The target is Immunity protein 8 from Pseudomonas, possibly a single domain of it: MNAKLKRVHSPDIYNLENHHPECSDDFSFLLQAMIGPADEDGEESFDIEVCTPKWIEKKLGLDEVLVGMHYIIVREYNYQKIIHTIEKFLLSCSGANWNEVSKKVSRLGLWEFESYEDGGHE

The starting nanobody: QVQLVESGGGLVQPGGSLRLSCAASGFTLSLRYMIWVRQAPGKGPEWIAYIRRLESEIRDDSTKGRFTISRDNAKNTLYLQMTSLKPEDTALYYCARYAAGDRPLAYRGPGTQVTVSS

In silico complex, binder last:
């Protein structure tokens, strides 16, 4: 079973493909990668924060420590580079069933069914 | 279990202020996009504003800066500070964890009523 990127969505950006940030090197947005089995219908959300180093520096206080899980860090907005990065990661996310595949995909994006109390297992 | 519980609503006069709280359990609030939503009688839900992972406080543009979203990661709690309240702000206010685009309110609380009347 292989993973496929079915679509991407953002609550921040109406049209990701044609988006132009107001500041080319200072932005952040939620990218919801909708990923499911390549040969089946269905998809689940894997949340990725797409941001620039300048955004992180502005938002991270002197005393704060960030555990940088589920980030895609870019110098500028490039839709095709972001999509290709996700798709390339998914090439390594094969398994016997969706549970195995989704655990591998969850290394890239925060899975919508991830539970804090369960340590993130499915 | 994912739970969200709102509090701090009530009756307030026009021009007044109110602070709503949203206590989260069953997940780490700082890792999710969190939303305040309101629903006035006879109307559909209206998204007020959201807060991103690295943001501790956001002044909402949709209310022209009258509302401020913040969170306290140590308490796993989201806040909505409302000022200059108007009668049209009367609604049920609830917090939500943003879900996938076709299920944006899948994880929400029961809400707290805000009534602004002269």
């Amino acid at each position: 079973m292989n993973a496929k990127l079915k679509r991407v969505h953002s609550p921040d950006i109406y049209n990701l493909e044609n988006h132009h940030p107001e500041c080319s090197d200072d932005f952040s947005f939620l990218l919801q990668a909708m990923i499911g089995p390549a040969d089946e219908d269905g998809e689940e959300s894997f949340d990725i924060e797409v941001c620039t180093p300048k955004w992180i520096e502005k938002k991270l206080g002197l005393d704060e420590v960030l555990v940088g899980m589920h980030y895609i860090i870019v110098r500028e907005y490039n839709y095709q580079k972001i999509i290709h990065t996700i798709e390339k990661f998914l090439l390594s996310c094969s398994g016997a069933n969706w549970n195995e595949v989704s655990k591998k995909v969850s290394r890239l994006g925060l899975w919508e069914f991830e539970s804090y109390e369960d340590g993130g297992h499915e | 279990q994912v739970q969200l519980v709102e509090s701090g609503g009530g009756l307030v006069q026009p021009g007044g202020s109110l602070r709503l709280s949203c206590a989260a359990s069953g997940f780490t609030l700082s890792l999710r996009y969190m939303i305040w939503v309101r629903q006035a009688p006879g109307k559909g839900p209206e998204w007020i504003a959201y807060i991103r992972r690295l943001e501790s406080e956001i002044r909402d543009d949709s209310t022209k800066g009258r509302f401020t979203i913040s969170r306290d990661n140590a308490k796993n709690t989201l806040y909505l500070q409302m000022t200059s309240l108007k009668p049209e702000d009367t609604a049920l206010y609830y917090c939500a964890r943003y879900a996938a685009g076709d299920r944006p309110l899948a994880y929400r609380g029961p809400g707290t009523q805000v009534t602004v009347s002269s």

The site consists mostly of strands and loops. The target offers acidic side chains (Asp12, Glu43, Asp47, Glu49, Glu112), hydrophobic ones (Pro11, Leu30, Met34, Leu110) and the basic Arg7, and the nanobody starts out touching it with all three CDRs. Numbering is sequential along each chain, with no antibody scheme applied. All structures and outcomes here are computed rather than measured, so real binding may differ.

Round 1: p.Ala100Asp in CDR3 is predicted to leave the nanobody binding more tightly. The alanine rests against target Met34, whereas the aspartate sits near the like charge of target Glu112. The benefit may be indirect, since binder Arg32 and Asp102 gain salt bridges to target Asp47 and Arg7, respectively. This becomes the current lead.

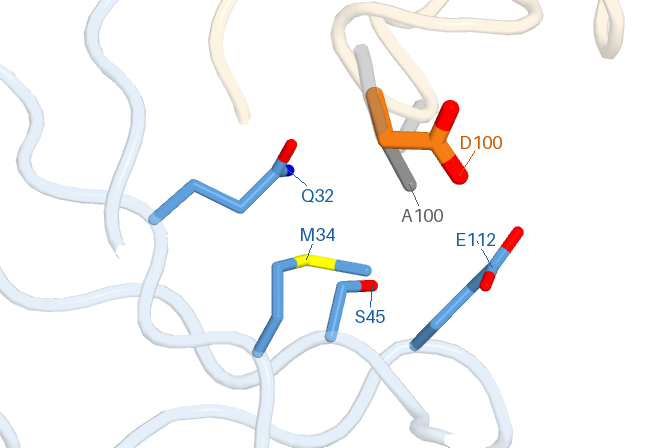
Here p.Ala100Asp has the old side chain gray, the new one orange, and target Gln32, Met34 and Glu112 blue. Here and below, any dashes link polar atoms that lie close in one sampled model; the text counts only contacts that most of the models share.

Round 2, the short version for p.Arg103Asp in CDR3: worse predicted binding. The arginine forms a salt bridge with target Glu112, while the aspartate finds no lasting partner. Reversing the charge beside an acid plausibly explains the loss, and the arginine stays.

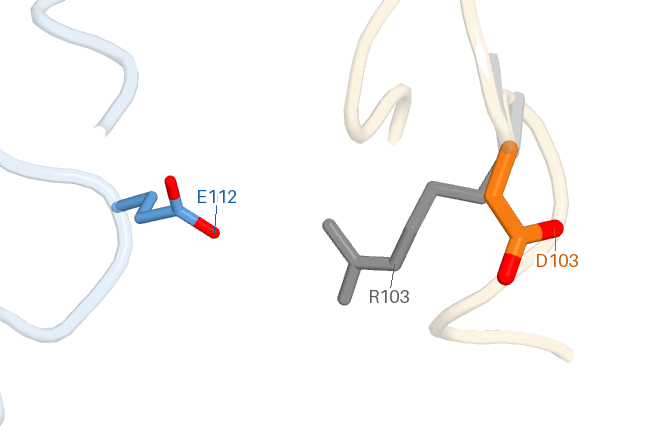
The p.Arg103Asp mutation with target Glu112.

Round 3: the p.Arg52Leu variant, in CDR2, is predicted to be a much weaker binder than the current lead. The arginine hydrogen-bonds to the backbone of target Ser28. A leucine side chain cannot do that, and the variant has no reliable docked position, so it is dropped.

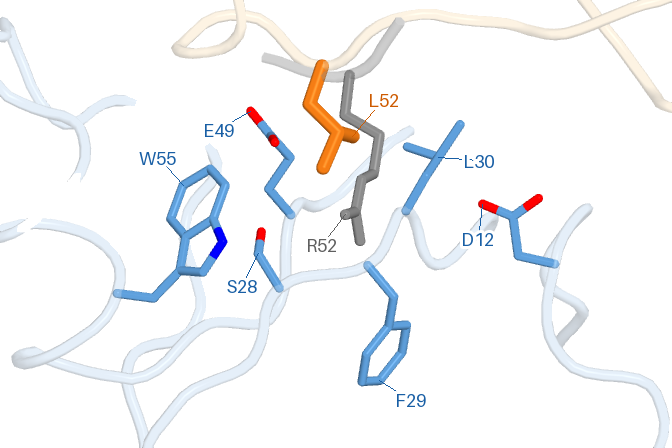
The p.Arg52Leu mutation among target Asp12, Ser28, Phe29 and Glu49.

Round 4: the p.Tyr98Asn variant, in CDR3, is expected to bind far less strongly. The tyrosine hydrogen-bonds to target His9 and lies against target Pro11, Leu30 and Gln32. Asparagine is polar but presumably too small to cover that surface, and the modelled complex becomes uncertain. The tyrosine stays.

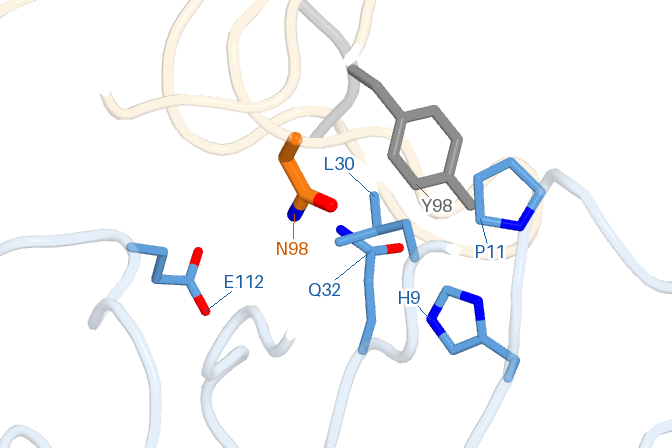
The p.Tyr98Asn mutation with target His9, Pro11, Leu30 and Gln32.

Round 5: together, p.Leu54Asn and p.Glu55Asn in CDR2 are predicted to tighten binding. Binder Leu54 leans on target Ile56, Lys59 and Leu66; its replacement touches target Trp55, hydrogen-bonds to target Tyr71 and makes a backbone hydrogen bond with Lys59. Binder position 55 lets go of Trp55, while binder Arg52 gains a salt bridge to target Glu49. Either the new polar bonds or the removal of an acid near an acidic surface could help, so neither mutation gets sole credit. Both enter the current lead.

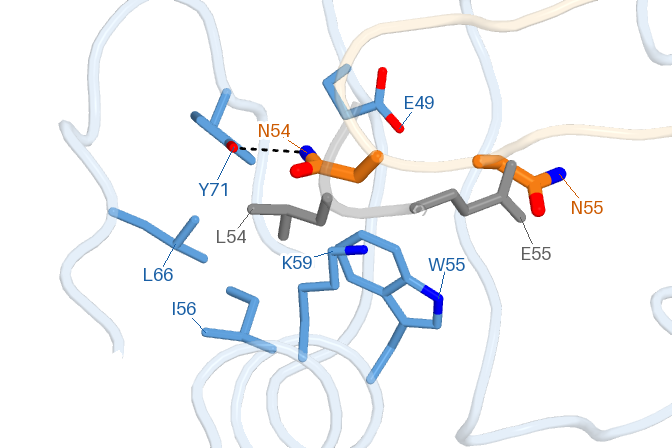
The p.Leu54Asn and p.Glu55Asn mutations with target Trp55, Lys59, Leu66 and Tyr71.

Round 6, the short version for p.Asp100Phe plus p.Arg103His in CDR3: much worse predicted binding. The phenylalanine keeps the contact with target Met34 and adds target Arg7 and His9, but the histidine gives up the salt bridge to target Glu112. Backbone hydrogen bonds from binder Ala99 and Gly101 also disappear. Extra packing apparently cannot repay these losses, though the two mutations cannot be separated here. Neither is kept.

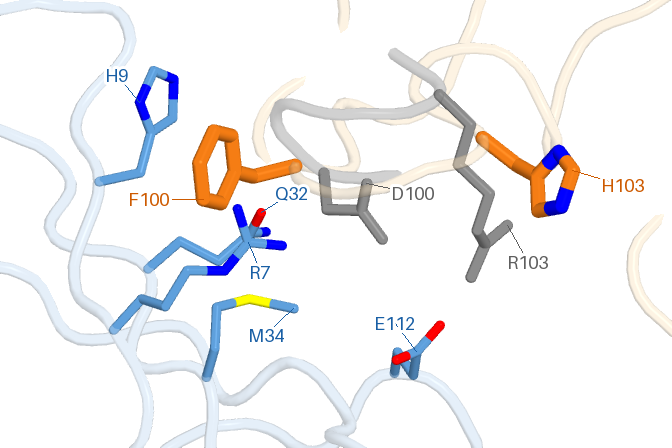
The p.Asp100Phe and p.Arg103His mutations with target Arg7, His9, Met34 and Glu112.

Round 7: the p.Asp102Arg variant, in CDR3, is predicted to bind about as well as the current lead. The aspartate pairs with target Arg7 while sitting near the like charge of target Glu43. Arginine reverses the arrangement, pairing with Glu43 and crowding Arg7. The exchange may simply cancel out, and the aspartate stays.

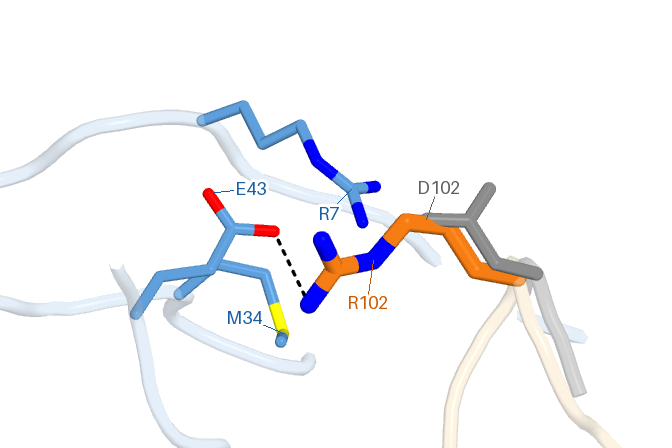
The p.Asp102Arg mutation with target Arg7, Met34 and Glu43.

Round 8: the p.Thr28Val variant, in CDR1, is expected to bind about as strongly. The threonine has no consistent partner, while the similarly sized but nonpolar valine settles against target Tyr116. That added contact seems to be worth little, and the current lead is unchanged.

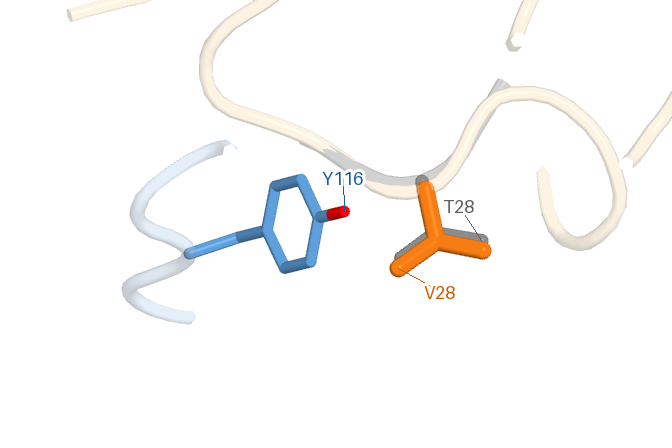
The p.Thr28Val mutation beside target Tyr116.

Round 9: as modelled, p.Arg53Phe in CDR2 leaves the nanobody binding far less tightly. The arginine hydrogen-bonds to the backbone of target Val67 and Met69 and rests on target Tyr71. Phenylalanine could offer packing but not those bonds, which may be why no dependable binding geometry emerges. It is dropped.

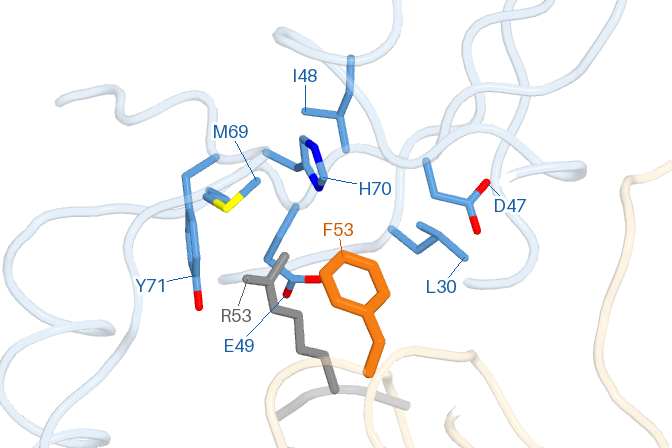
The p.Arg53Phe mutation near target Met69, His70 and Tyr71.

Round 10, the short version for p.Tyr33Arg in CDR1: much worse binding is expected. The tyrosine covers target Pro11 and Leu30 and hydrogen-bonds to target Asp12. Arginine might look attractive beside that acid, but the variant cannot be placed with confidence, suggesting that the ring's fit matters. The tyrosine stays.

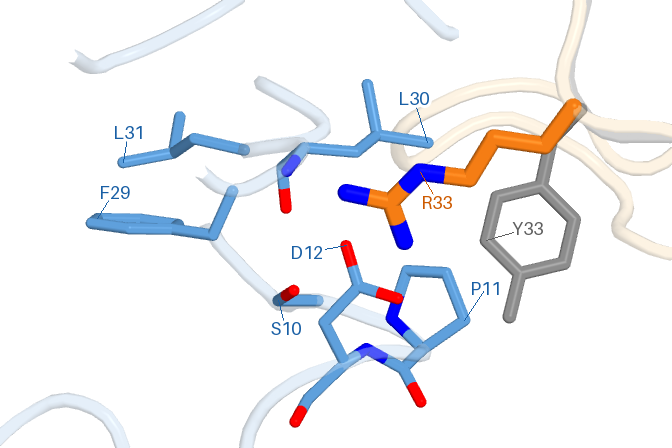
The p.Tyr33Arg variant overlaid on the earlier design's pose, with target Pro11, Asp12 and Leu30.

Round 11: the p.Tyr107Lys variant, in CDR3, is expected to be a much weaker binder than the current lead. The tyrosine lies against target Glu112 and hydrogen-bonds to it. With lysine the docking is uncertain, so a complementary charge seems a poor substitute for ring and hydroxyl. It is not kept.

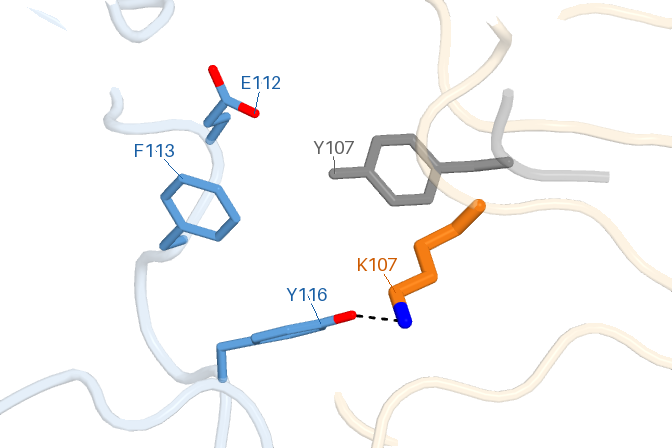
The p.Tyr107Lys mutation with target Glu112, Phe113 and Tyr116.

Round 12: the p.Tyr50Phe variant, in CDR2, is predicted to bind about as strongly. Either ring only grazes target Asp12, so the hydroxyl appears dispensable in this background. The current lead keeps its tyrosine.

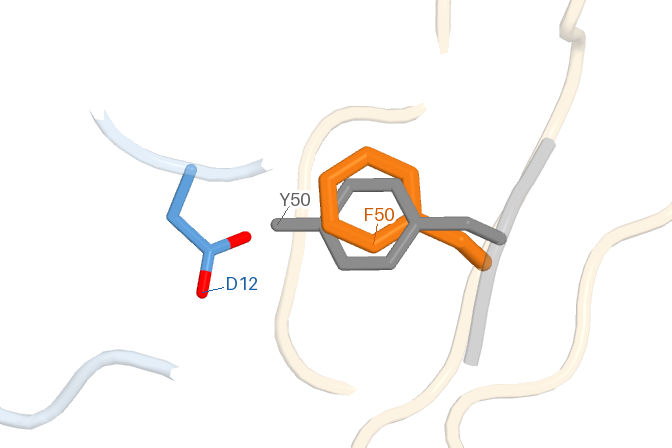
The p.Tyr50Phe mutation beside target Asp12.

Round 13: combining p.Arg52Met in CDR2 with p.Asp102Trp in CDR3 is expected to loosen binding greatly. By now binder Arg52 forms salt bridges with target Asp12 and Glu49 and hydrogen-bonds to target Ser28, while binder Asp102 pairs with target Arg7. Both replacements are uncharged, and no trustworthy complex results. Round 3 suggests that losing the arginine could suffice, but the tryptophan may contribute. Both are dropped.

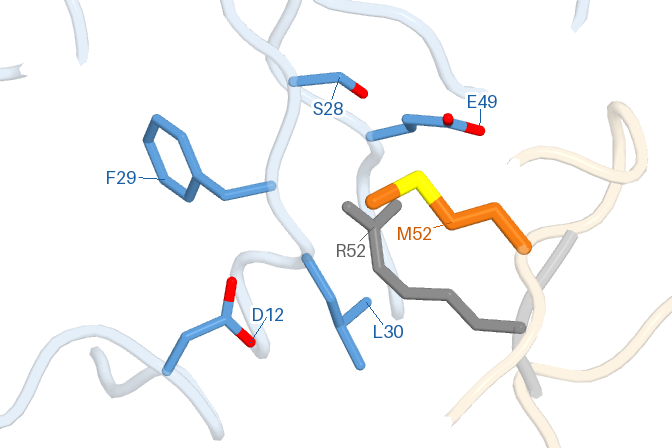
The p.Arg52Met mutation with target Asp12, Ser28, Phe29 and Glu49.

Round 14, the short version for p.Tyr107His in CDR3: much worse predicted binding. Histidine is aromatic and can hydrogen-bond, but it may be too short to reproduce the tyrosine's hold on target Glu112. The binding mode is left unresolved, and the tyrosine stays.

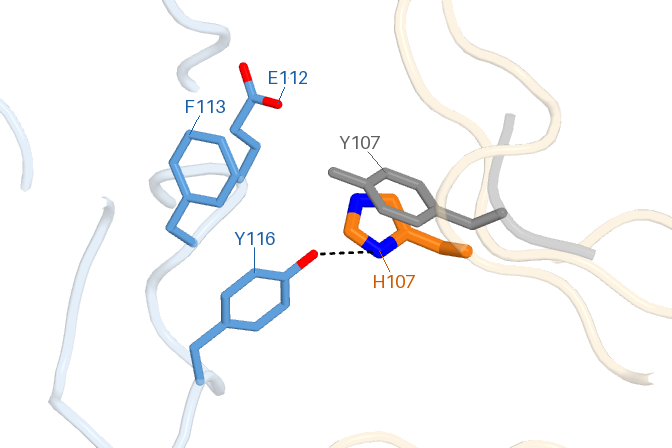
The p.Tyr107His mutation with target Glu112, Phe113 and Tyr116.

Round 15: the variant with p.Tyr98Leu and p.Ala99His in CDR3 is predicted to be far weaker than the current lead. The tyrosine engages target His9 and Pro11, and the alanine's backbone bonds to target Gln32. The variant has no convincing placement and is dropped. Losing the tyrosine is a plausible cause, as in round 4, though the histidine's bulk could also interfere.

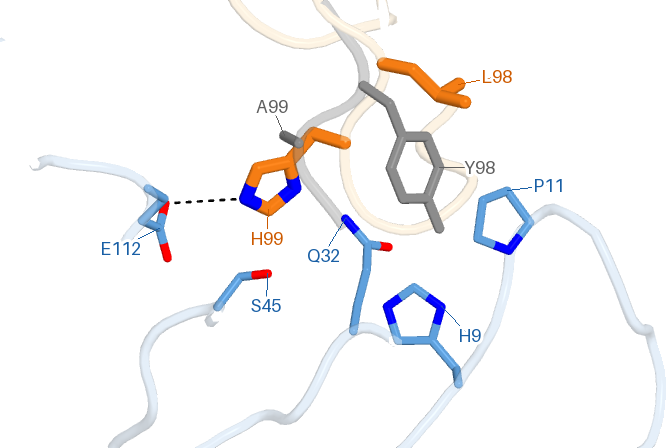
The p.Tyr98Leu and p.Ala99His mutations with target His9, Pro11 and Gln32.

Round 16: the p.Pro104Ala variant, in CDR3, is predicted to bind more strongly. Neither residue touches the target consistently, so direct contacts do not explain it. Removing proline's constraint may let the loop resettle: binder Tyr33, Trp47 and Tyr98 gain packing against target Asp12, Pro11 and His9, respectively, although hydrogen bonds to target Tyr71 and Gln32 are lost. This becomes the current lead.

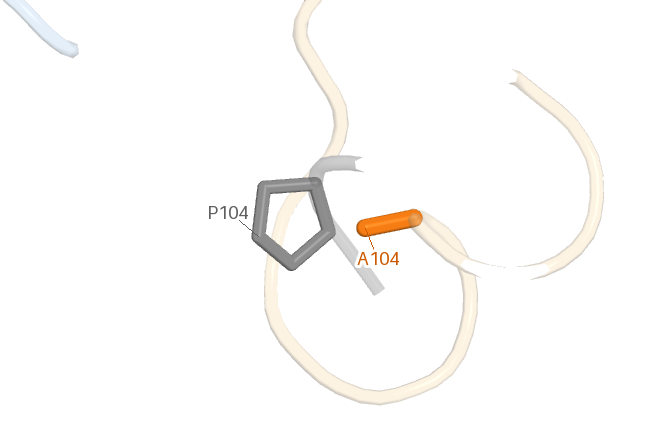
The p.Pro104Ala mutation, with no target residue near enough to draw.

Round 17: as modelled, p.Asp102Arg on this new background leaves the nanobody binding far less tightly. The aspartate now has no stable partner, while arginine again pairs with target Glu43 and approaches target Arg7. The same mutation looks neutral in round 7, so the nearby alanine appears to change what CDR3 tolerates, though the contacts do not show how. The aspartate stays.

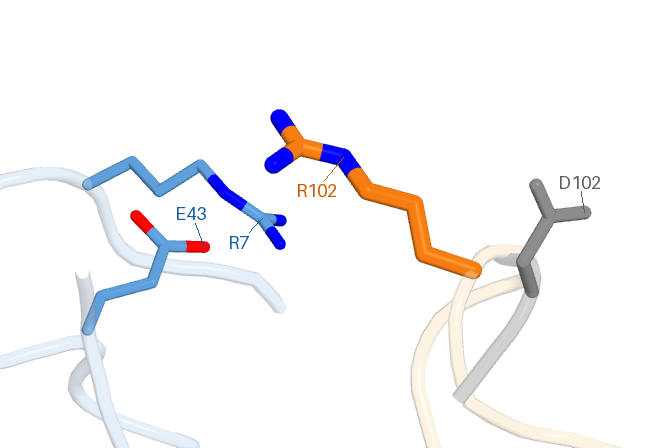
The p.Asp102Arg mutation with target Arg7 and Glu43.

Round 18, the short version for p.Gly26Ala in CDR1 plus p.Tyr107Met in CDR3: much worse binding is expected. The glycine only brushes target Ser115, whereas the alanine gains packing and a backbone hydrogen bond with target Tyr116. The methionine, however, hardly reaches target Glu112, the tyrosine's hydrogen-bond partner. Rounds 11 and 14 point toward the lost tyrosine, but the alanine is untested alone. Neither is kept.

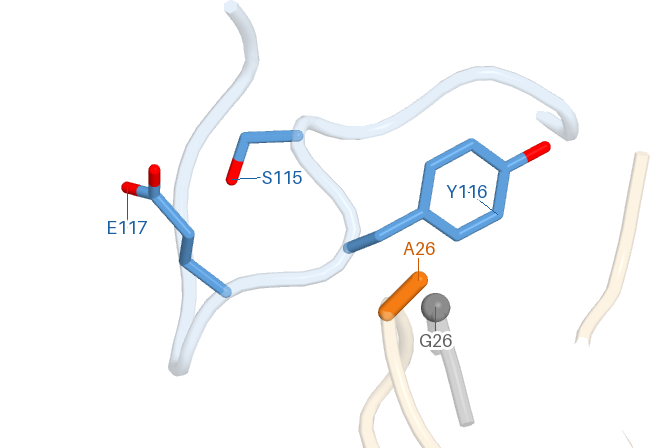
The p.Gly26Ala mutation with target Ser115, Tyr116 and Glu117.

The best design overall carries p.Leu54Asn, p.Glu55Asn, p.Ala100Asp and p.Pro104Ala. Its interface is modelled with confidence, and it is predicted to bind far better than the starting nanobody.

Its sequence: QVQLVESGGGLVQPGGSLRLSCAASGFTLSLRYMIWVRQAPGKGPEWIAYIRRNNSEIRDDSTKGRFTISRDNAKNTLYLQMTSLKPEDTALYYCARYADGDRALAYRGPGTQVTVSS

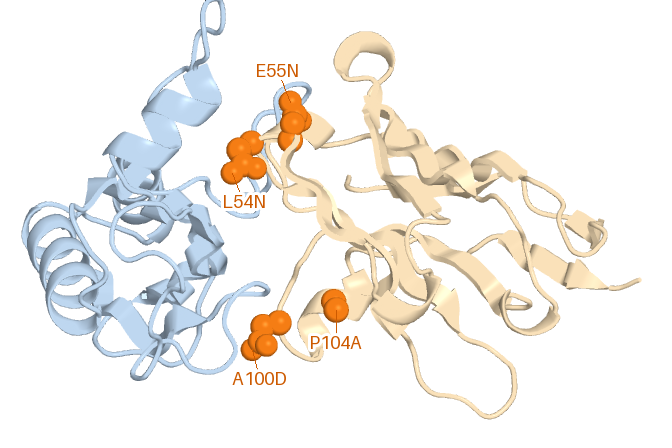
The whole final complex, with the target pale blue, the binder pale orange and the changed side chains as orange spheres.

For this target, the predictions favor arginines that reach its acids and backbone. In the final model, binder Arg32 pairs with target Asp47, binder Arg52 with target Asp12 and Glu49, and binder Arg103 with target Glu43 and Glu112, while binder Arg53 bonds to the backbone of target Met69. They also favor tyrosines at binder positions 33, 98 and 107, each combining packing with a hydrogen bond.

Around that core, the favored binder residues are asparagines at 54 and 55 as a pair, alanine at 104, and aspartate at 100, which ends up paired with target Arg7. Binder positions 28 and 50 accept conservative swaps without predicted gain. The predictions argue against replacing the interface arginines with hydrophobic or acidic residues, trading the core tyrosines even for a complementary charge, and assuming that a neutral mutation stays neutral once its loop has changed.